The target is an endosialidase from Cellulosilyticum, possibly a single domain of it: MAVVNEIIRVEENGALSFGNYELQEKTKVVDFEVEGRFYKAKTFYEVTKLKRDGALVYESLPGTAVHQFKVTDNGVSFEVEGNGSSQITMELEPATDYKLIISDVTVGNIRSTVSGKLSFSVDCAKEAQTVEIKKVK

The starting binder is a nanobody (VHH): QVQLQESGGGLVQAGGSLRLSCKASGIIVSSYAMTWYRQAPGKERELVALIDREGTIKTVDSVKGRFTISRDNVQNTVYLEMNNLKPEDTAVYYCNAGRPLLYRQYWGQGTQVTVSS

This is the structural model for those sequences.
């Protein structure tokens, strides 16, 4: 995997890729339109943050690069890389249980807040990781 | 149950004005990105205007300066003020509510706007 040099792009299958944690200074793309929705991406070594229509999609501290970010009716999946461990925050369905799977290993269940926030860590020190977040029925 | 109800469409002469309303129940409009779309016969649905959760407005170039989206949080209603209407604005107009990582979006039934030359 590699950093996203154009900061954000749409892949041929419709998934999003974004982030360049190798940048030394904050770089932004604003008003990136996909299917009538407007994204803002901000990225460098300290943070990668994606918003859609003014609401949080993804934030990592420190910065990461994200590939193949997909949303389905039961969850979210993506690939993530970075220089080490990153704390990831997303806004999902409020007060809802999710199963977290990192590189095909079920980590456990986590519950989003009343505002929909969900936070977890991913260690990318050795290699990029896949993340799946699946709604628990 | 979530419901979006559009109203205010109709037949108007070119150069005229209309105001569309989208009244929501089951959601709070200020918690969603609220969007007006339109679909003309034989064409794909296209974005017209959006007001996001932070109140930021986006309007497509073809209607910029003529159409204004607004939100009334007390009435839980979103409006589209349409001025200087042109025959190419003829379409069914739809209200939409969405949030980024919620797969399900909410749509109204649509209201017809017809602009005669």
């Amino acid at each position: 995997m590699a950093v996203v040099n154009e900061i954000i792009r749409v892949e041929e299958n419709g998934a999003l890729s974004f982030g360049n944690y190798e940048l030394q200074e904050k770089t932004k793309v604003v008003d990136f339109e996909v299917e009538g929705r407007f994204y803002k991406a901000k990225t460098f070594y300290e943070v990668t943050k994606l918003k859609r229509d003014g609401a949080l999609v993804y934030e990592s501290l420190p910065g990461t690069a994200v590939h193949q970010f997909k949303v389905t009716d039961n969850g979210v999946s993506f690939e993530v890389e970075g220089n080490g461990s990153s704390q990831i925050t997303m806004e999902l369905e409020p007060a809802t249980d999710y199963k977290l799977i990192i590189s095909d290993v079920t980590v456990g269940n986590i519950r989003s807040t009343v505002s929909g926030k969900l936070s977890f860590s991913v260690d990318c020190a050795k290699e990029a990781q896949t993340v799946e977040i699946k709604k628990v029925k | 149950q979530v419901q979006l109800q559009e109203s205010g469409g109709g037949l108007v002469q070119a150069g005229g004005s209309l105001r569309l309303s989208c009244k929501a129940s089951g959601i709070i409009v200020s918690s969603y990105a609220m969007t007006w779309y339109r679909q003309a016969p034989g064409k794909e649905r296209e974005l017209v205007a959006l007001i996001d959760r932070e109140g930021t407005i986006k309007t497509v170039d073809s209607v910029k300066g003529r159409f204004t989206i607004s939100r009334d949080n007390v009435q839980n209603t979103v409006y589209l003020e349409m001025n200087n209407l042109k025959p190419e604005d003829t379409a069914v107009y739809y209200c939409n509510a969405g949030r980024p990582l919620l797969y399900r979006q909410y749509w109204g039934q649509g209201t017809q706007v017809t602009v005669s030359s």

The site spans several target strands and their connecting loops. One side is rich in charge, with D31, R37, K51, R52 and D53, and faces the nanobody's CDR1, CDR2 and part of CDR3. The other holds a hydrophobic patch of V57, F69, V71, V76, M90 and L92, bordered by the acidic D73, E91 and E93, and receives the middle of CDR3. Residues are numbered sequentially along each chain, not by an antibody scheme.

All structures and binding outcomes here are model predictions, with no experimental measurement behind them. Each design makes replacements in the baseline, the best binder so far, and is compared with it.

The first design, E54I, replaces a CDR2 glutamate that forms a salt bridge with target K51 and rests against target G54. It comes out behind in the prediction. The model cannot place this binder with confidence, so its contacts are unknown, but isoleucine has no charge to offer the lysine, and that is a likely cost.

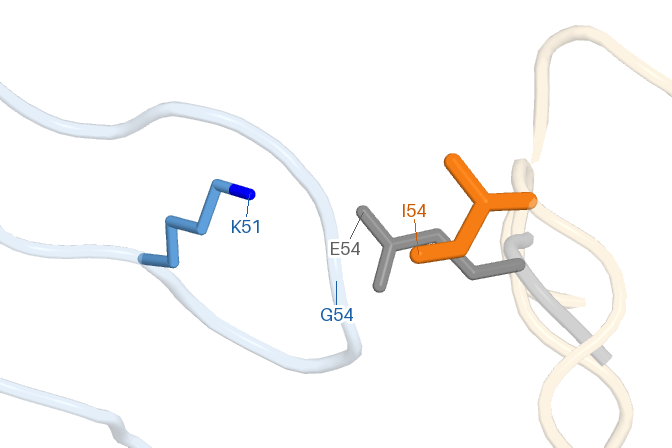
E54I beside target K51 and G54, with the old side chain in gray, the new one in orange and target residues in blue. In every panel, a dashed line is a polar contact in that particular model; the discussion ignores those that don't recur across predictions.

Y103P changes a CDR3 tyrosine that lies against target T72 and D73. The predicted gain is large, and this design becomes the baseline. The proline only grazes target D73, while binder R53 gains a backbone-to-backbone hydrogen bond with target D53. So little contact at the replaced position hardly explains the gain. Proline restricts the backbone and may hold CDR3 in a shape that seats the whole binder better.

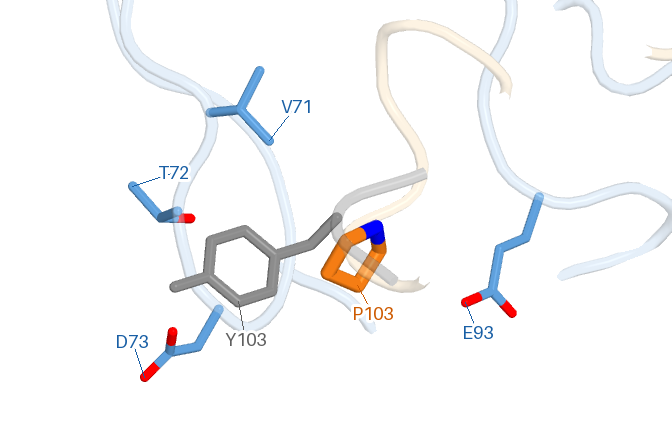
Y103P with target V71, T72, D73 and E93.

R99P+L102I alters CDR3 at an arginine paired with target E91 and a leucine in contact with target E93. By the model, the design is far less likely to bind. No reliable binding geometry emerges. Proline removes the positive charge and the backbone NH at position 99, while isoleucine brings branching close to the backbone at 102. Either could upset the loop, and their effects cannot be separated.

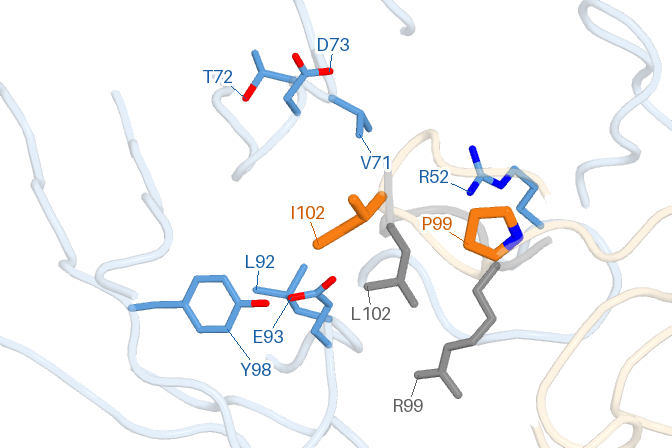
R99P+L102I near target R52, V71, T72, D73, L92 and E93.

Q105E acts on a CDR3 glutamine that is hydrogen-bonded to target R37. Predicted binding is stronger, and E105 joins P103 in the baseline. The hydrogen bond becomes a salt bridge. Glutamate has nearly the shape of glutamine, so it probably adds attraction to the arginine without requiring the loop to move.

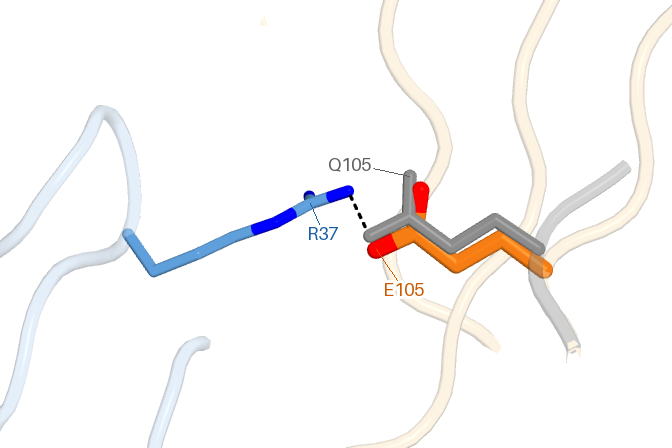
Q105E facing target R37.

In K58R+G98D, the CDR2 lysine being replaced pairs with target D31 and lies against target F38, while the CDR3 glycine scarcely reaches target R52. The design comes out ahead in the prediction, and both replacements are carried forward. Binder R58 keeps the lysine's partners. Binder D98 settles against target R37 and forms salt bridges with it and with target R52, though it also sits near the like-charged target D53. Elsewhere, binder T35 loses its hydrogen bond to target R37, and framework L47 leaves target G36. Placing an acid between the arginines is an appealing explanation, but the gain belongs to the pair of replacements.

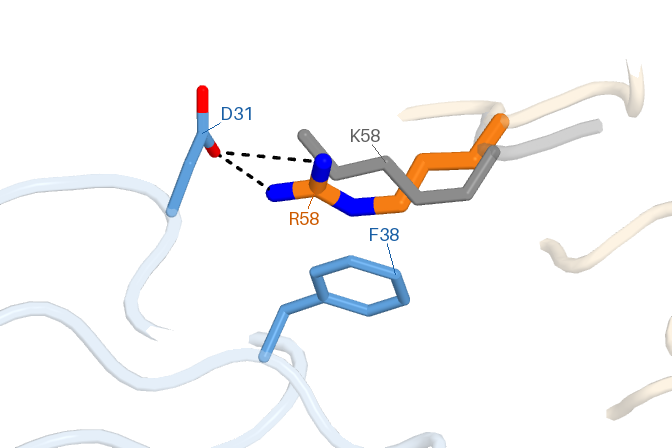
K58R, from the design K58R+G98D, with target D31 and F38.

R58F puts an aromatic ring in place of the arginine that now contacts target D31 and F38. The result is a large predicted loss. Phenylalanine still lies against target F38, but the salt bridge is gone, and binder R53 loses touch with target G54. Contact between the rings apparently cannot make up for the lost charge pair.

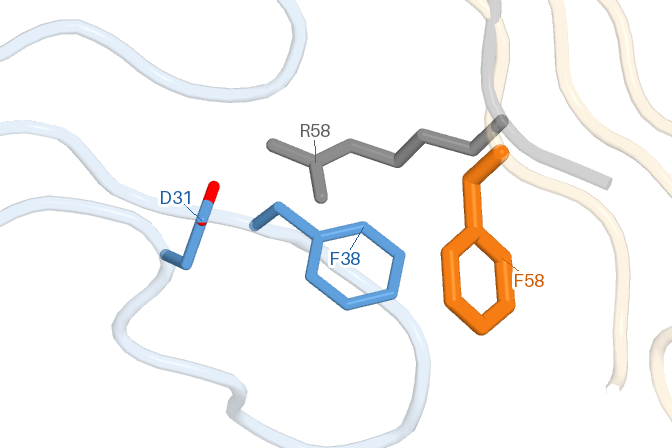
R58F with target D31 and F38.

A33N enlarges a CDR1 alanine that sits against target D53. Predicted binding is much weaker. The asparagine makes a hydrogen bond to the backbone of target D53, but binder R53 loses its own backbone bond to that residue, and binder R53 and E54 both come away from target G54. The larger side chain seems to wedge CDR2 off the target loop, so a new hydrogen bond comes at the expense of the surrounding fit.

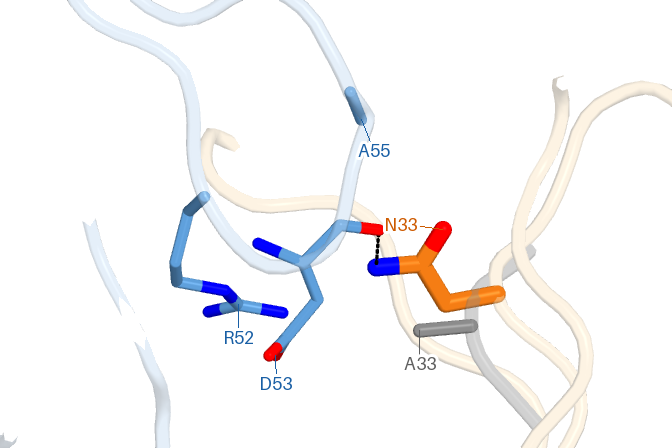
A33N among target R52, D53 and A55.

A33G instead removes the methyl group with which that alanine meets target D53. This design falls far behind in the prediction. Glycine makes no lasting contact with the target, and binder R53 again loses both its backbone bond to target D53 and its contact with target G54. The methyl probably helps position this loop against CDR2, and glycine's flexibility may add to the cost.

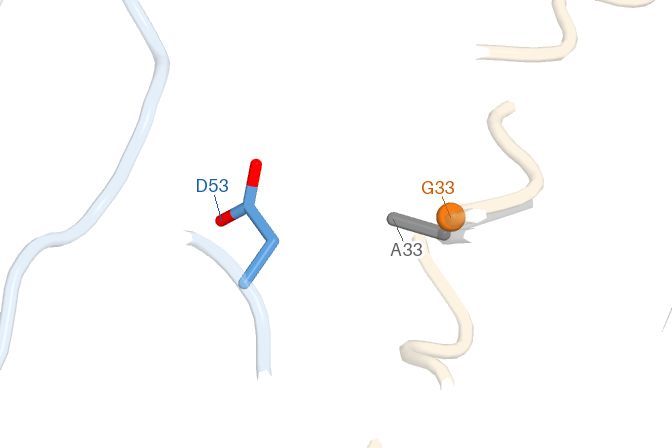
A33G beside target D53.

P100I+P103A replaces both CDR3 prolines, the first nestled against target R52, A55 and V57, the second against target D73. The model finds it much less likely to bind. Binder I100 only brushes target R52 and E91, and A103 has no steady partner. Binder L101 picks up target V71, and L102 trades target E93 for N74, while R99 loses a hydrogen bond to the backbone of target L92. These shifts suggest a loop that settles differently without its prolines, though neither replacement can be blamed alone.

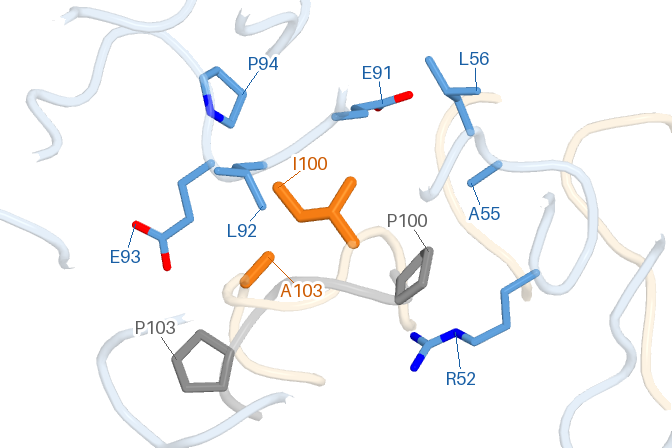
P100I+P103A with target R52, A55, L56, E91, L92, E93 and P94.

A33S adds a hydroxyl to the alanine that touches target D53. It brings a predicted loss, though a smaller one than asparagine or glycine does. Serine keeps the contact, and the interface shows no change that explains the result. A hydroxyl may be costly to bury without a new hydrogen bond. Taken together, the variants suggest a snug space suited to a methyl group.

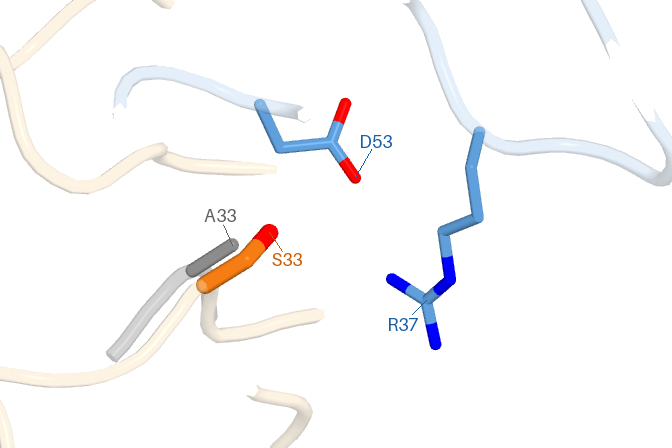
A33S with target R37 and D53.

D98Y+P100G replaces the aspartate paired with target R37 and R52, along with the proline against target R52, A55 and V57. Binding is predicted to be far weaker. The tyrosine lies against target R37 and D53 and hydrogen-bonds to the latter, but the salt bridges vanish. The glycine makes a backbone hydrogen bond to target R52 while giving up the proline's packing. Nearby, binder R99 loses its bond to target L92, and L101 shifts from target V76 to V71. Lost charge pairing and a looser loop are both plausible causes.

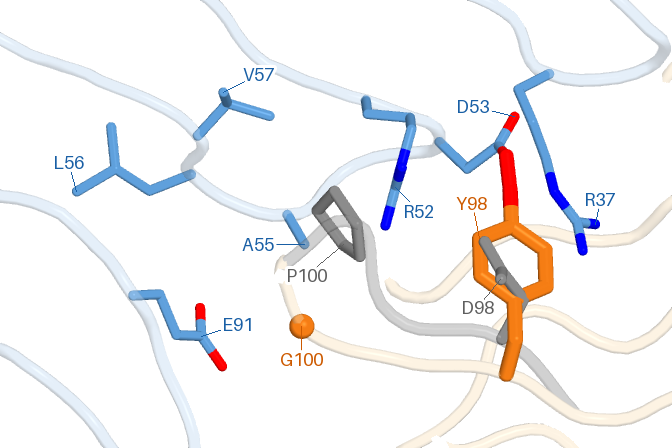
D98Y+P100G among target R37, R52, D53, A55, V57 and E91.

R53S+L102P changes a leucine touching target E93 and a CDR2 arginine with several roles. That arginine bonds through its backbone to target D53, lies along target G54 and A55, and forms a salt bridge with target E91. The predicted loss is large. Serine keeps the backbone bond and adds hydrogen bonds to the backbone of target D53 and G54, but it no longer reaches E91. Binder P102 contacts target L92 and E93, and R104 gains a salt bridge with E93. However, binder L101 leaves target F69 and V76 for V71, and R99 loses its bond to target L92. The missing charge at 53, the displaced CDR3 or both may outweigh the new contacts.

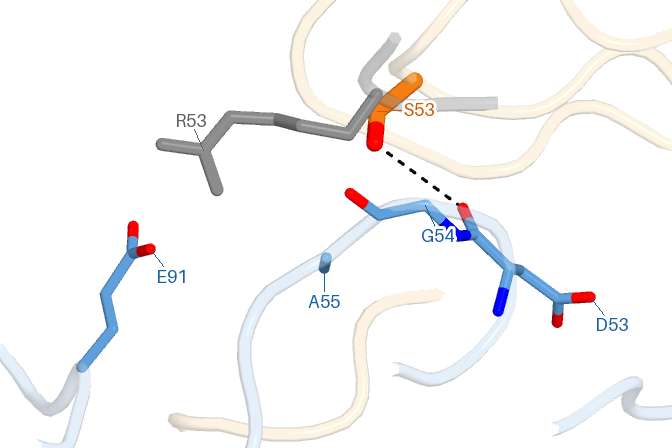
R53S, from the design R53S+L102P, with target D53, G54, A55 and E91.

E105Q restores glutamine where the glutamate pairs with target R37. The design comes out about level in the prediction, and the baseline keeps E105. The salt bridge reverts to a hydrogen bond. A charge that helped earlier thus seems dispensable here, perhaps because binder D98 now supplies an acid to the same arginine. The value of a contact can depend on what else is present.

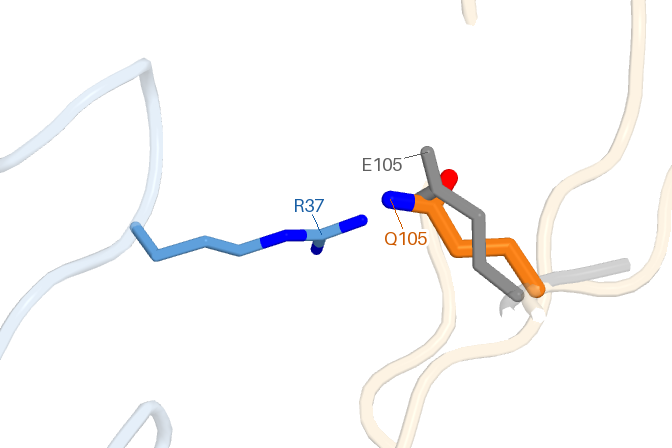
E105Q facing target R37.

R58M puts a flexible, uncharged chain in place of the arginine that meets target D31 and F38. By the model, binding is far less likely. Methionine, like phenylalanine, keeps the contact with target F38 and forfeits the salt bridge. That such different shapes fare alike points to the positive charge as the important feature.

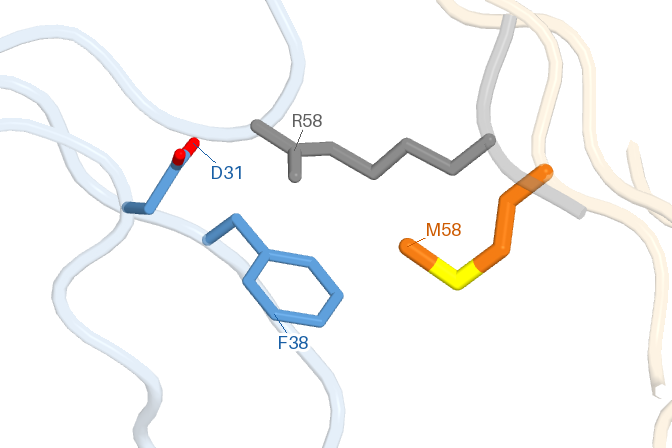
R58M with target D31 and F38.

D52L replaces a CDR2 aspartate that sits against target D53, an acid beside an acid. The design ends up far behind in the prediction. Leucine still touches target D53, but binder A33 no longer does, and binder R53 loses its backbone bond to D53 and its contact with target G54. Any relief of charge repulsion is apparently outweighed by a bulkier, nonpolar group disturbing the fit around this loop.

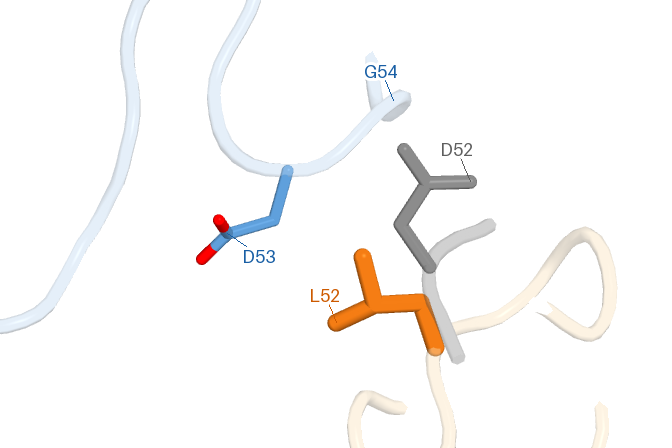
D52L next to target D53 and G54.

L101I reshapes the CDR3 leucine that reaches into the patch of target V57, F69, V76, M90 and L92. Predicted binding is essentially unchanged, and leucine stays. Isoleucine keeps target F69 and L92, adds V71, and lets go of V57, V76 and M90. Binder R99, L102 and P103 gain contacts with target P94, N74 and E93, respectively. The patch seems to accept either hydrophobic shape, with the neighbors perhaps compensating.

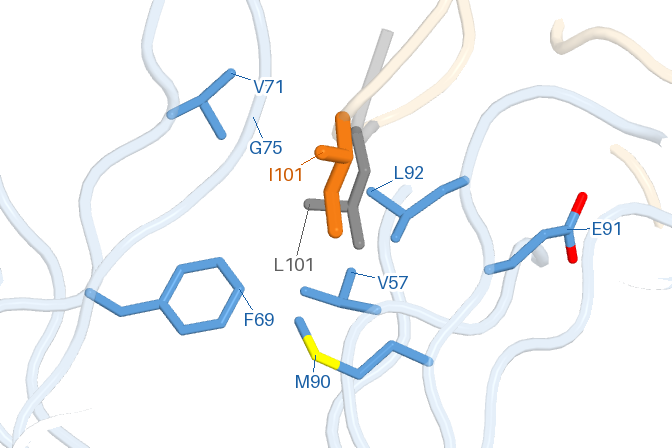
L101I among target V57, F69, V71, M90 and L92.

D52S+R53K replaces the aspartate against target D53 and the arginine that runs along target D53, G54 and A55 to pair with E91. The model finds it about as likely to bind as the baseline, which is retained. Serine keeps the contact with target D53, and lysine reproduces the arginine's interactions, including the salt bridge. Set beside D52L, this suggests that position 52 needs a compact, polar side chain more than a negative charge, at least with lysine next to it.

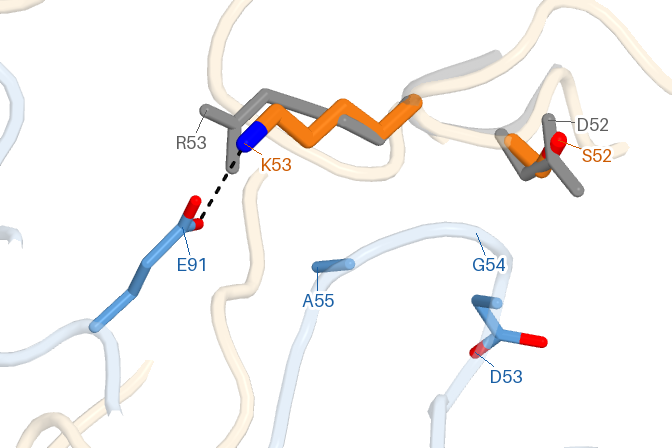
D52S+R53K with target D53, G54, A55 and E91.

The best design overall is K58R+G98D+Y103P+Q105E. It comes out far ahead of the starting nanobody in the prediction, with a confidently modelled interface, and its sequence is: QVQLQESGGGLVQAGGSLRLSCKASGIIVSSYAMTWYRQAPGKERELVALIDREGTIRTVDSVKGRFTISRDNVQNTVYLEMNNLKPEDTAVYYCNADRPLLPREYWGQGTQVTVSS

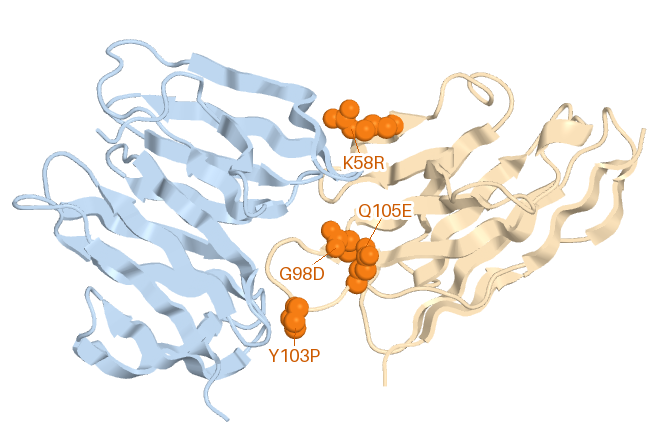
The final complex, with the target in pale blue, the binder in pale orange and side chains that differ from the start as orange spheres.

Against this target, the predictions favor complementary charges around a closely fitted loop. The binder does best with a positive side chain at 58 for target D31 and glutamate at 54 for target K51. An arginine or lysine at 53, reaching target E91, and an aspartate at 98, between target R37 and R52, also feature in the best-performing designs, although neither position is varied alone. With D98 present, either glutamate or glutamine serves at 105. Around target D53 and G54, the preference is for alanine at binder position 33 and a small polar residue at 52, which leave the backbone hydrogen bond from position 53 intact.

In CDR3, the predictions favor leucine or isoleucine at 101 for the hydrophobic patch, and proline at 103, probably for loop shape. R99, P100 and L102 are best retained, on the weaker evidence of paired replacements. The changes to avoid are nonpolar residues in place of the charges at 54 and 58, bulk at 33 or 52, glycine or serine at 33, and new hydrogen bonds gained by displacing a neighboring loop.